# A minibinder for a DUF4751 domain-containing protein

## The starting design and how it sits

The target is a DUF4751 domain-containing protein from Bacteroides; the sequence used here may be only one domain of it. The binder is a 68-residue minibinder with three strands followed by a helix. Every structure on this page is modelled, and whether a swap helps, hurts or leaves binding unchanged is a computed judgement, not a laboratory result.

Target sequence: MGKQWFVFTSLENSQETKTASPYLDYLTWNTKGRWTAEYKDGEFYHYENGAKDKCHTDSILNYISDAGENWQMKIEGDHFVHAPNGDYSCAHTDTVMHYIGWGGRKWRAELLTLIDGLHPDLNGDEPLVYPEGMLLKADAAAEVYLVQLGSRHHIPNPDVYFALFPAWDKITVKSQEEVNAIPLGIPLSLDACLIKADDSDPVYLSTNGVKSHIQSVEDFNKVGFDWNKIKVMSPAEVDAIPTAPEYEIANW

Starting binder sequence: GPEYLFEFKINSKFEGKPITAFVLVFRDEEGDVYPVIYVYDENLGQLKEVPEHVKEDAEDILSFLFPR

Predicted structure:
């Protein structure tokens, strides 16, 4: 069972922009939370304000071709099926299509179907092997990473580290190759911190303008967070920070 | 408040050097989708300003998924 990915390449400059986007993971992720669209089995499911019982299916998207013409496209299996002016008697079936974005610049979009357990950032090699612990470094390197949702997130300096953790004792040491095999995610921000509302129990990791729920005391302790570093805030302050989705599979 | 939808990466260049942009995608209470972009240089860390071509690339990619 393979995941489908969109890869976007700019056609307007000599600079290749390759985006290994998990849009199918976004659509799959969106089935577990609040969502505007879900891509599933070649169709975009549109849910009004997250209401699952008020679903509108839209298997067809309108776009502007790189020639500036109105086209429609849909995804059938592992291909784009796309047609000028929505005239599917003239449809084309491709894994690649070209369009003009909002800024008037030309793009190539490619639909990839990845072999199960492979990740496009790893050039289709072996399935990822994650460390036992959630804090990770290479033996000879100074950089420490927090592993969350399949990515390694650089902890930028010791001040940020000690804003979250009490000691160095839970860091898993691996080879540089093993560390590099885990995809790089966004580094923790300089203001990363543990927070909770003064009227409720949930504790969150807040970083980069987003908060991630630490689902249990067991998870909090497994990661090695410092109970003494939790900042208590008003409910309004906590609610103002957007919440990252929670996954049922317990790889925080 | 705004809803966090997903994130993606853009591999790009700035002044001849490789950069990675992390694009966090949100939906506001009015239903409008917008990006917040963090740009990371391997040697310099996070850039204070997001290069204009990176902003344009993010919006062009989003226009594919969220046509207006």

In the starting model, strand 1 of the binder runs past target residues T17 and Q15, with I10 against T17 and S12 hydrogen-bonded to Q15. Binder K9 forms a salt bridge with target D121 and a hydrogen bond to the backbone of L184. On strand 2, binder F22 lies on a target loop made of L184, G185, I186 and P187, while F26 rests on V210 and P242. Strand 3 adds Y38 against I186 and Y40 against P187. Near the start of the chain, Y4 meets target V210, A244 and P245.

The binder's helix covers a different patch. D57 hydrogen-bonds to target T17, D60 pairs with the positive charge of R105, I61 sits on T19 and W107, and F64 reaches F8 and Y99. The interface is therefore a mix of greasy contacts and a few charged or polar ones.

Each step below makes one or more swaps in the reference, meaning the best design so far. A swap that does not improve the prediction is dropped, and the next step returns to the same reference.

## Step 1: E3→N

E3 is at the start of the binder's strand 1 and has no steady contact with the target. The swap replaces a negatively charged side chain with a neutral, polar one.

The change is predicted to be beneficial, so N3 enters the reference. In the new model N3 only grazes target P242, and elsewhere binder L44 settles against H154. Such a light touch does not account for the gain; losing a negative charge may help, but the contacts do not show how.

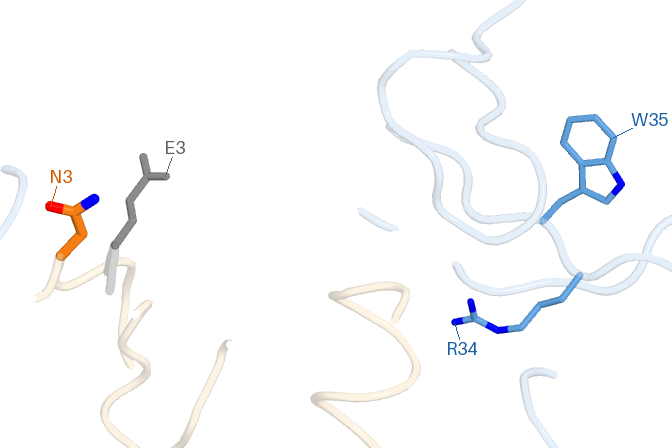
Close-up of E3→N near target residues R34 and W35, with the old side chain in gray, the new one in orange and the target in blue. Dashes in these pictures mark polar contacts in a single prediction; the discussion ignores those that don't recur across predictions.

## Step 2: E29→D and Y38→K

E29 lies in a binder loop, away from the target. Y38 is on strand 3, where its ring rests on target I186. One swap shortens an acid; the other trades an aromatic ring for a long, positively charged chain.

Together they are predicted to be beneficial, and both are carried into the reference. K38 still lies along I186 and also reaches N208, to which it hydrogen-bonds. Binder L24 now meets I186 as well. A plausible reason is that lysine offers both a greasy stem and a polar tip, suiting a spot where I186 and N208 are neighbors. D29 touches nothing on the target, but the pair was not tested separately.

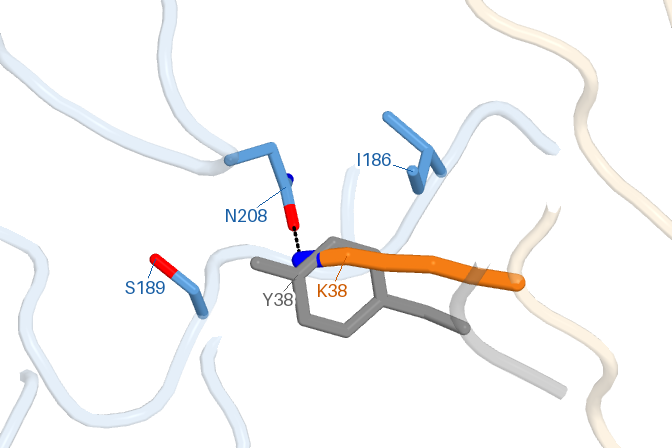
Close-up of Y38→K with target residues I186, S189 and N208.

## Step 3: I10→D

I10, on strand 1 of the binder, presses its greasy side chain against target T17. The swap puts a shorter, negatively charged side chain there.

Predicted binding suffers badly: this swap is strongly deleterious, and the reference stays as it was. The model no longer places the complex with any confidence, so there are no new contacts to read. The likely problem is that an acid cannot replace the apolar surface that isoleucine offers.

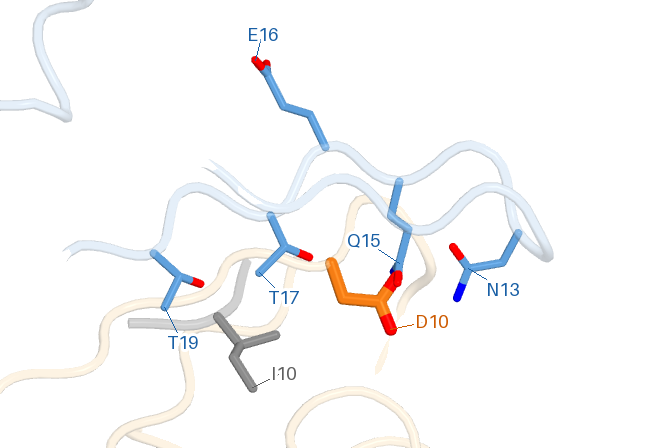
Close-up of I10→D, with the variant laid onto the earlier design's pose, and target residues N13, Q15, E16, T17 and T19.

## Step 4: Y40→F

Y40 sits on strand 3 with its ring against target P187. Phenylalanine keeps the ring and removes only the hydroxyl.

The swap is predicted to be neutral, and the reference keeps Y40. F40 still lies on P187, although the binder shifts somewhat in its pose. This suggests that the ring does most of the work here and the hydroxyl adds little.

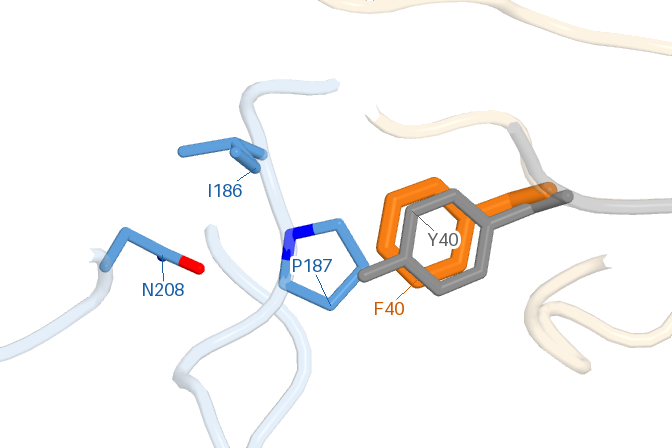
Close-up of Y40→F with target residues I186, P187 and N208.

## Step 5: F6→M and K9→R

Both residues are on the binder's strand 1. F6 lies against target L27, and K9 hydrogen-bonds to the backbone of target L184. Methionine is greasy but flexible and has no ring; arginine keeps lysine's positive charge.

No real change in binding is expected from this pair, which is predicted to be neutral and is not carried forward. M6 touches T19 and L27 only lightly, while R9 keeps the hydrogen bond to L184. Arginine probably stands in for lysine because it is also long, positive and able to hydrogen-bond. Since the swaps came together, small opposing effects could be hidden.

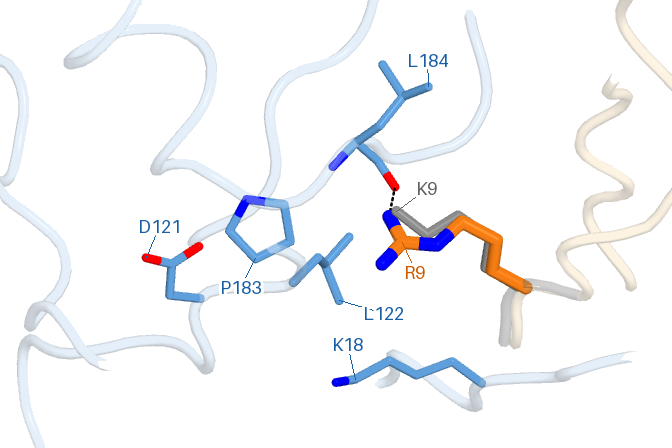
Close-up of K9→R with target residues K18, D121, L122, P183 and L184.

## Step 6: K9→R and S12→R

K9 again starts with its hydrogen bond to the backbone of target L184. S12, further along strand 1, has only a slight contact with target Q15. Both become arginine, which adds one positive charge to the binder overall.

The outcome is predicted to be neutral once more, and the reference is unchanged. R9 now forms a salt bridge with target D121 while keeping its bond to L184. R12 brushes N13, the pose shifts, and binder E59 pairs with R105. The added salt bridges bring no predicted gain, perhaps because charged groups must give up water to pair.

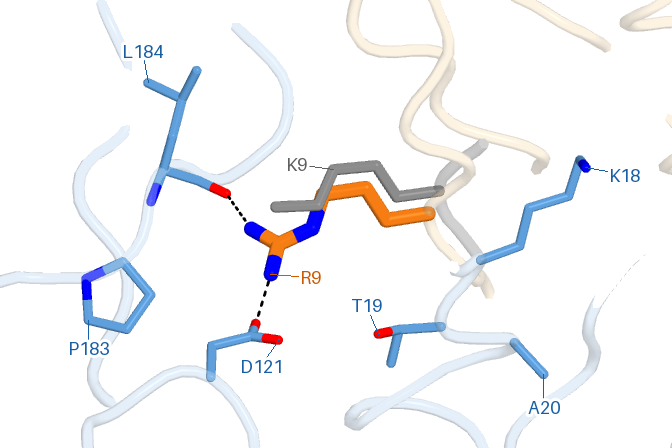
Close-up of K9→R with target residues K18, T19, A20, D121, P183 and L184.

## Step 7: F22→L

F22 is on strand 2, with its ring spread over target L184, G185, I186 and P187. Leucine is also greasy, but it is smaller and has no ring.

This swap is predicted to be strongly deleterious, so F22 stays. The model gives no reliable placement for the variant. Greasiness alone seems insufficient here; the loop probably needs the size and flat face of an aromatic ring.

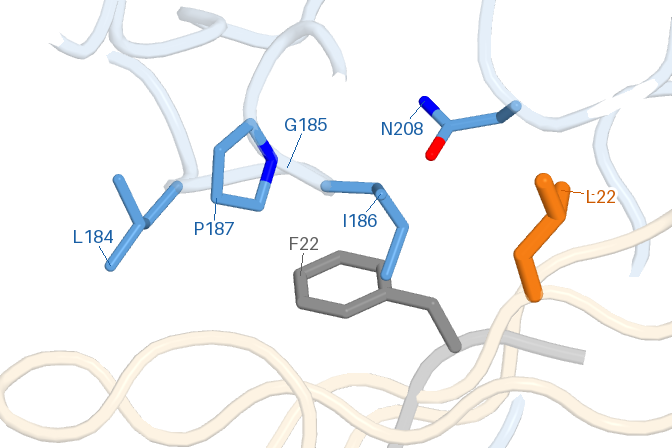
Close-up of F22→L with target residues L184, G185, I186, P187 and N208.

## Step 8: F22→Y

The same position, over the same four target residues, now receives a side chain that keeps the ring and adds a hydroxyl.

Again the prediction is strongly deleterious, and the reference holds. Y22 stays against G185, I186 and P187 and even gains a hydrogen bond to the backbone of G185, but it no longer rests on L184. The pose shifts: binder E7 moves onto I186 and bonds to its backbone, while L44 loses H154 and L184. The extra polar group may not fit this greasy contact without disturbing its surroundings.

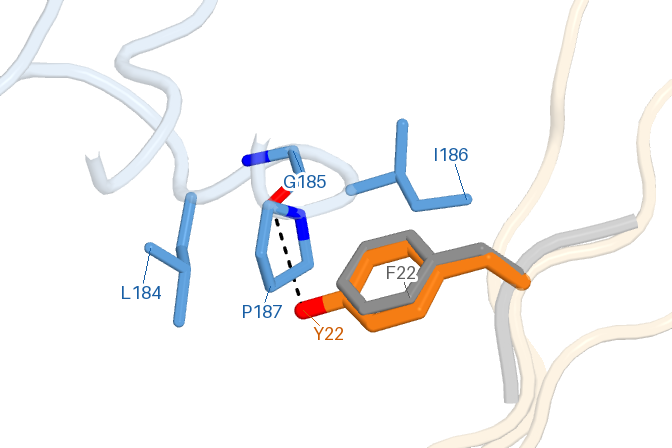
Close-up of F22→Y with target residues L184, G185, I186 and P187.

## Step 9: I61→L

I61, on the binder's helix, nestles against target F8, T19 and W107. Leucine has the same size and greasiness but branches at a different point.

Even so, the swap is predicted to be strongly deleterious, and I61 remains in the reference. No dependable pose emerges. Because size and polarity barely change, the shape of the side chain is the likeliest cause.

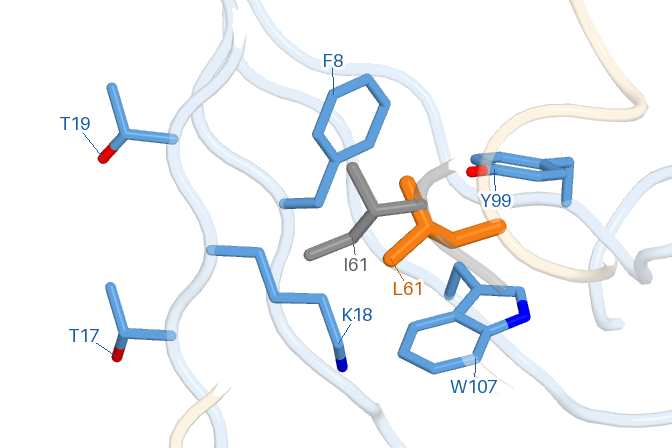
Close-up of I61→L with target residues F8, T17, K18, T19, Y99 and W107.

## Step 10: F6→I, F8→V and E30→Q

F6 and F8 are on strand 1, against target L27 and T19 respectively. E30 is in a loop and has no steady target contact. Two aromatic rings become smaller, branched side chains, and an acid becomes its neutral counterpart.

As a group, the three are predicted to be strongly deleterious, and none is kept. The variant has no confident placement. Losing two rings at once may remove too much greasy surface, but the step cannot say which swap does the harm.

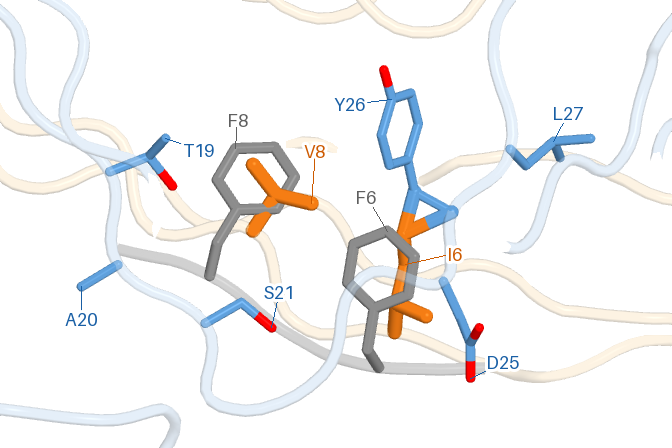
Close-up of F6→I and F8→V with target residues T19, A20, S21, D25, Y26 and L27.

## Step 11: F6→V, F22→V and F66→L

F6 meets target L27, F22 covers the 184–187 loop, and F66, near the end of the binder, just reaches W102. All three rings give way to smaller aliphatic side chains.

A strongly deleterious effect is predicted, and the reference does not move. Here too the model cannot settle on a pose. Valine is smaller still than leucine, which already failed alone at position 22, so F22→V is a likely contributor, though not an isolated one.

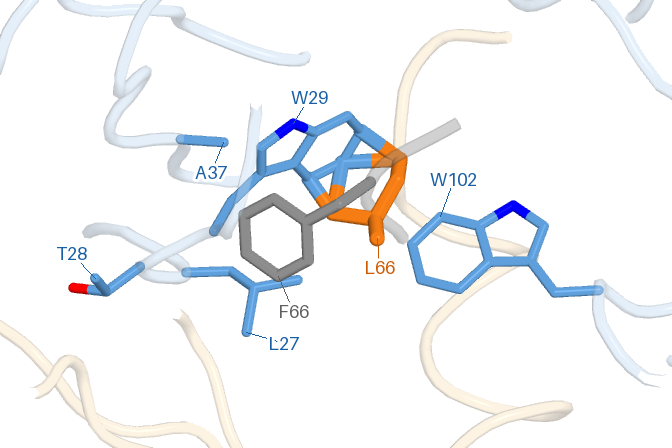
Close-up of F66→L with target residues L27, T28, W29, A37 and W102.

## Step 12: F14→H, G45→N and F66→A

F14, at the far end of strand 1, and G45, in a loop, have no steady target contact. F66 has only its slight touch on target W102. The swaps put polar side chains at 14 and 45 and cut 66 back to a small methyl group.

The trio is predicted to be beneficial, and all three join the reference. H14 lightly meets Q15; N45 and A66 touch nothing on the target. The pose shifts, and strand 1 gains bonds: N11 pairs backbone to backbone with target K18, while S12 hydrogen-bonds to T17 and to the backbone of Q15. These new polar contacts may explain the gain, but no single swap can be credited.

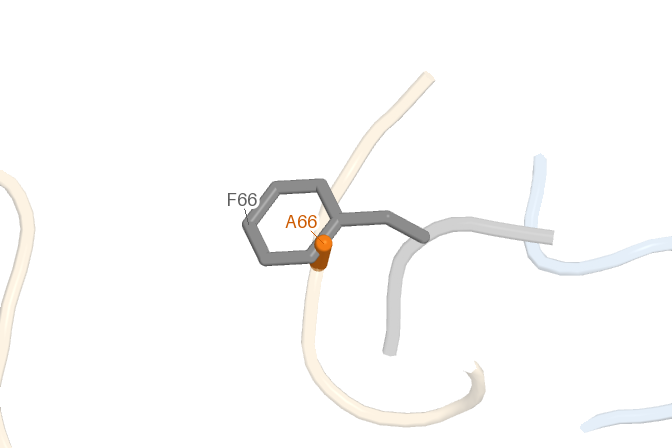
Close-up of F66→A, with the old binder laid onto the new pose and no target residue close enough to be drawn.

## Step 13: K13→R and D57→Q

K13, on strand 1, pairs backbone to backbone with target Q15, lies against Q15 and E16, and forms a salt bridge with E16. D57, on the helix, contacts and hydrogen-bonds T17 and forms a salt bridge with R105. Arginine keeps the positive charge at 13, whereas glutamine removes the negative one at 57.

This pair is predicted to be deleterious, plainly though not drastically, and is dropped. R13 loses its target contacts and Q57 only skims Q15. The pose shifts; L65 gains T19, but strand 1 loses K9's backbone bond to T19, N11's pairing with K18 and S12's bond to the backbone of Q15. Neutral glutamine cannot form a salt bridge with R105, a likely part of the loss.

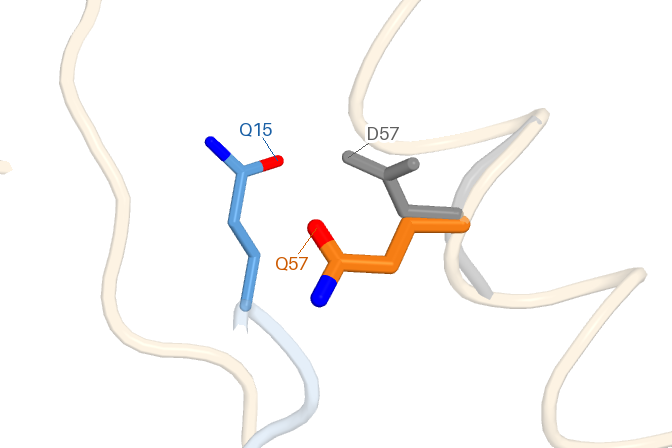
Close-up of D57→Q, with the old binder laid onto the new pose, and target residue Q15.

## Step 14: P2→Y, L44→F and F64→Y

P2, in the opening loop, lightly touches target P242. L44, in a later loop, rests on Y145, H154 and L184. F64, on the helix, lies against F8, D25 and W102. All three swaps bring in or alter an aromatic side chain.

Their combined effect is predicted to be strongly deleterious, leaving the reference in place. Y2 sits more firmly on P242, and F44 keeps H154 and L184 but loses Y145. Y64 moves to W102, G103, R105 and W107, leaving F8 and D25. The pose shifts, and the same three strand 1 bonds as in the previous step disappear. Tyrosine's polar hydroxyl may suit the spot beside F8 poorly, but the three swaps are not separated.

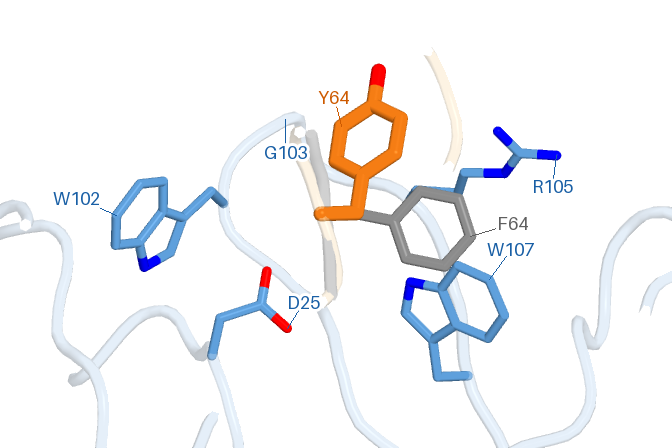
Close-up of F64→Y, with the old binder laid onto the new pose, and target residues D25, W102, G103, R105 and W107.

## Step 15: E7→Y, Y40→R and I61→Q

E7, on strand 1, lies near target E248, which carries the same negative charge. Y40 rests on P187, and I61 on T19 and W107. The swaps remove the acid at 7 and place polar side chains at 40 and 61.

The prediction is strongly deleterious, and the reference is retained. No credible pose results, so any relief at E248 cannot be seen. Polar glutamine is a poor match for I61's greasy contacts, and that position already failed with leucine; the share of the other two swaps is unknown.

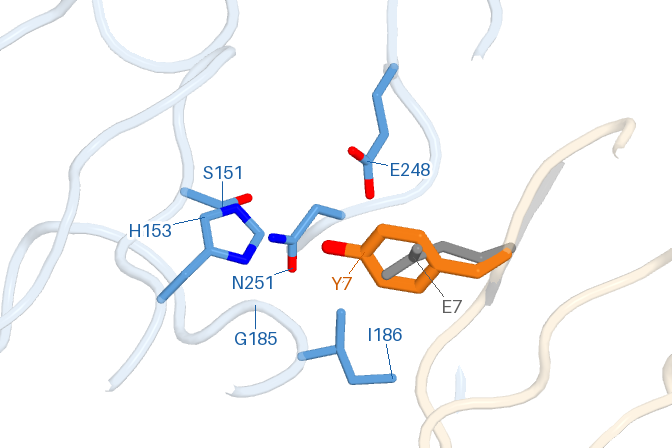
Close-up of E7→Y, with the variant laid onto the earlier design's pose, and target residues S151, H153, G185, I186, E248 and N251.

## The final design

The best design is the one reached at step 12. It carries N3, H14, D29, K38, N45 and A66, and its binding is predicted to be far better than that of the starting design.

Final binder sequence: GPNYLFEFKINSKHEGKPITAFVLVFRDDEGDVYPVIKVYDENLNQLKEVPEHVKEDAEDILSFLAPR

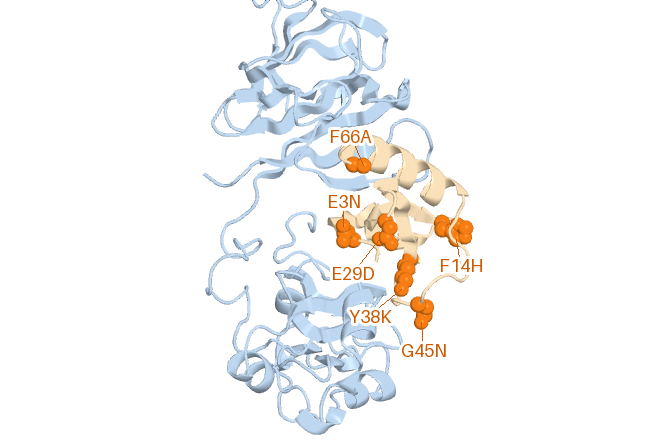
The whole final complex, with the target in pale blue, the binder in pale orange and the side chains that differ from the start as orange spheres.

## What this target wants from a binder

The predictions favor an aromatic, fully greasy side chain over the target's 184–187 loop. Phenylalanine at binder position 22 fills that role, and both leucine and tyrosine fail there when tried alone. At position 40, beside P187, the ring matters more than the hydroxyl, since phenylalanine does about as well as tyrosine.

On the helix, position 61 favors isoleucine itself against T19 and W107; even leucine is predicted to be much worse. Position 10 favors a greasy side chain near T17 and does not accept an acid. F64 and L44 also make greasy contacts in the final model, but their swaps were tested only together.

Charge should match its surroundings. Acids at 57 and 60 face target R105, and a lysine at 13 faces E16; losing the acid at 57 is a suspected, not isolated, cause of harm. Position 9 seems to accept either lysine or arginine, and lysine at 38 can reach N208 while staying on I186.

Strand 1 appears to gain from hydrogen bonds with target residues 15 to 19, so swaps that shift it are a risk. Where the binder hardly touches the target, as at 3, 14, 45 and 66, the predictions leave room for polar or small residues, though only the swap at 3 was tested alone. What to avoid is clearest at the greasy core: shrinking F22, reshaping I61, or placing a charge at I10.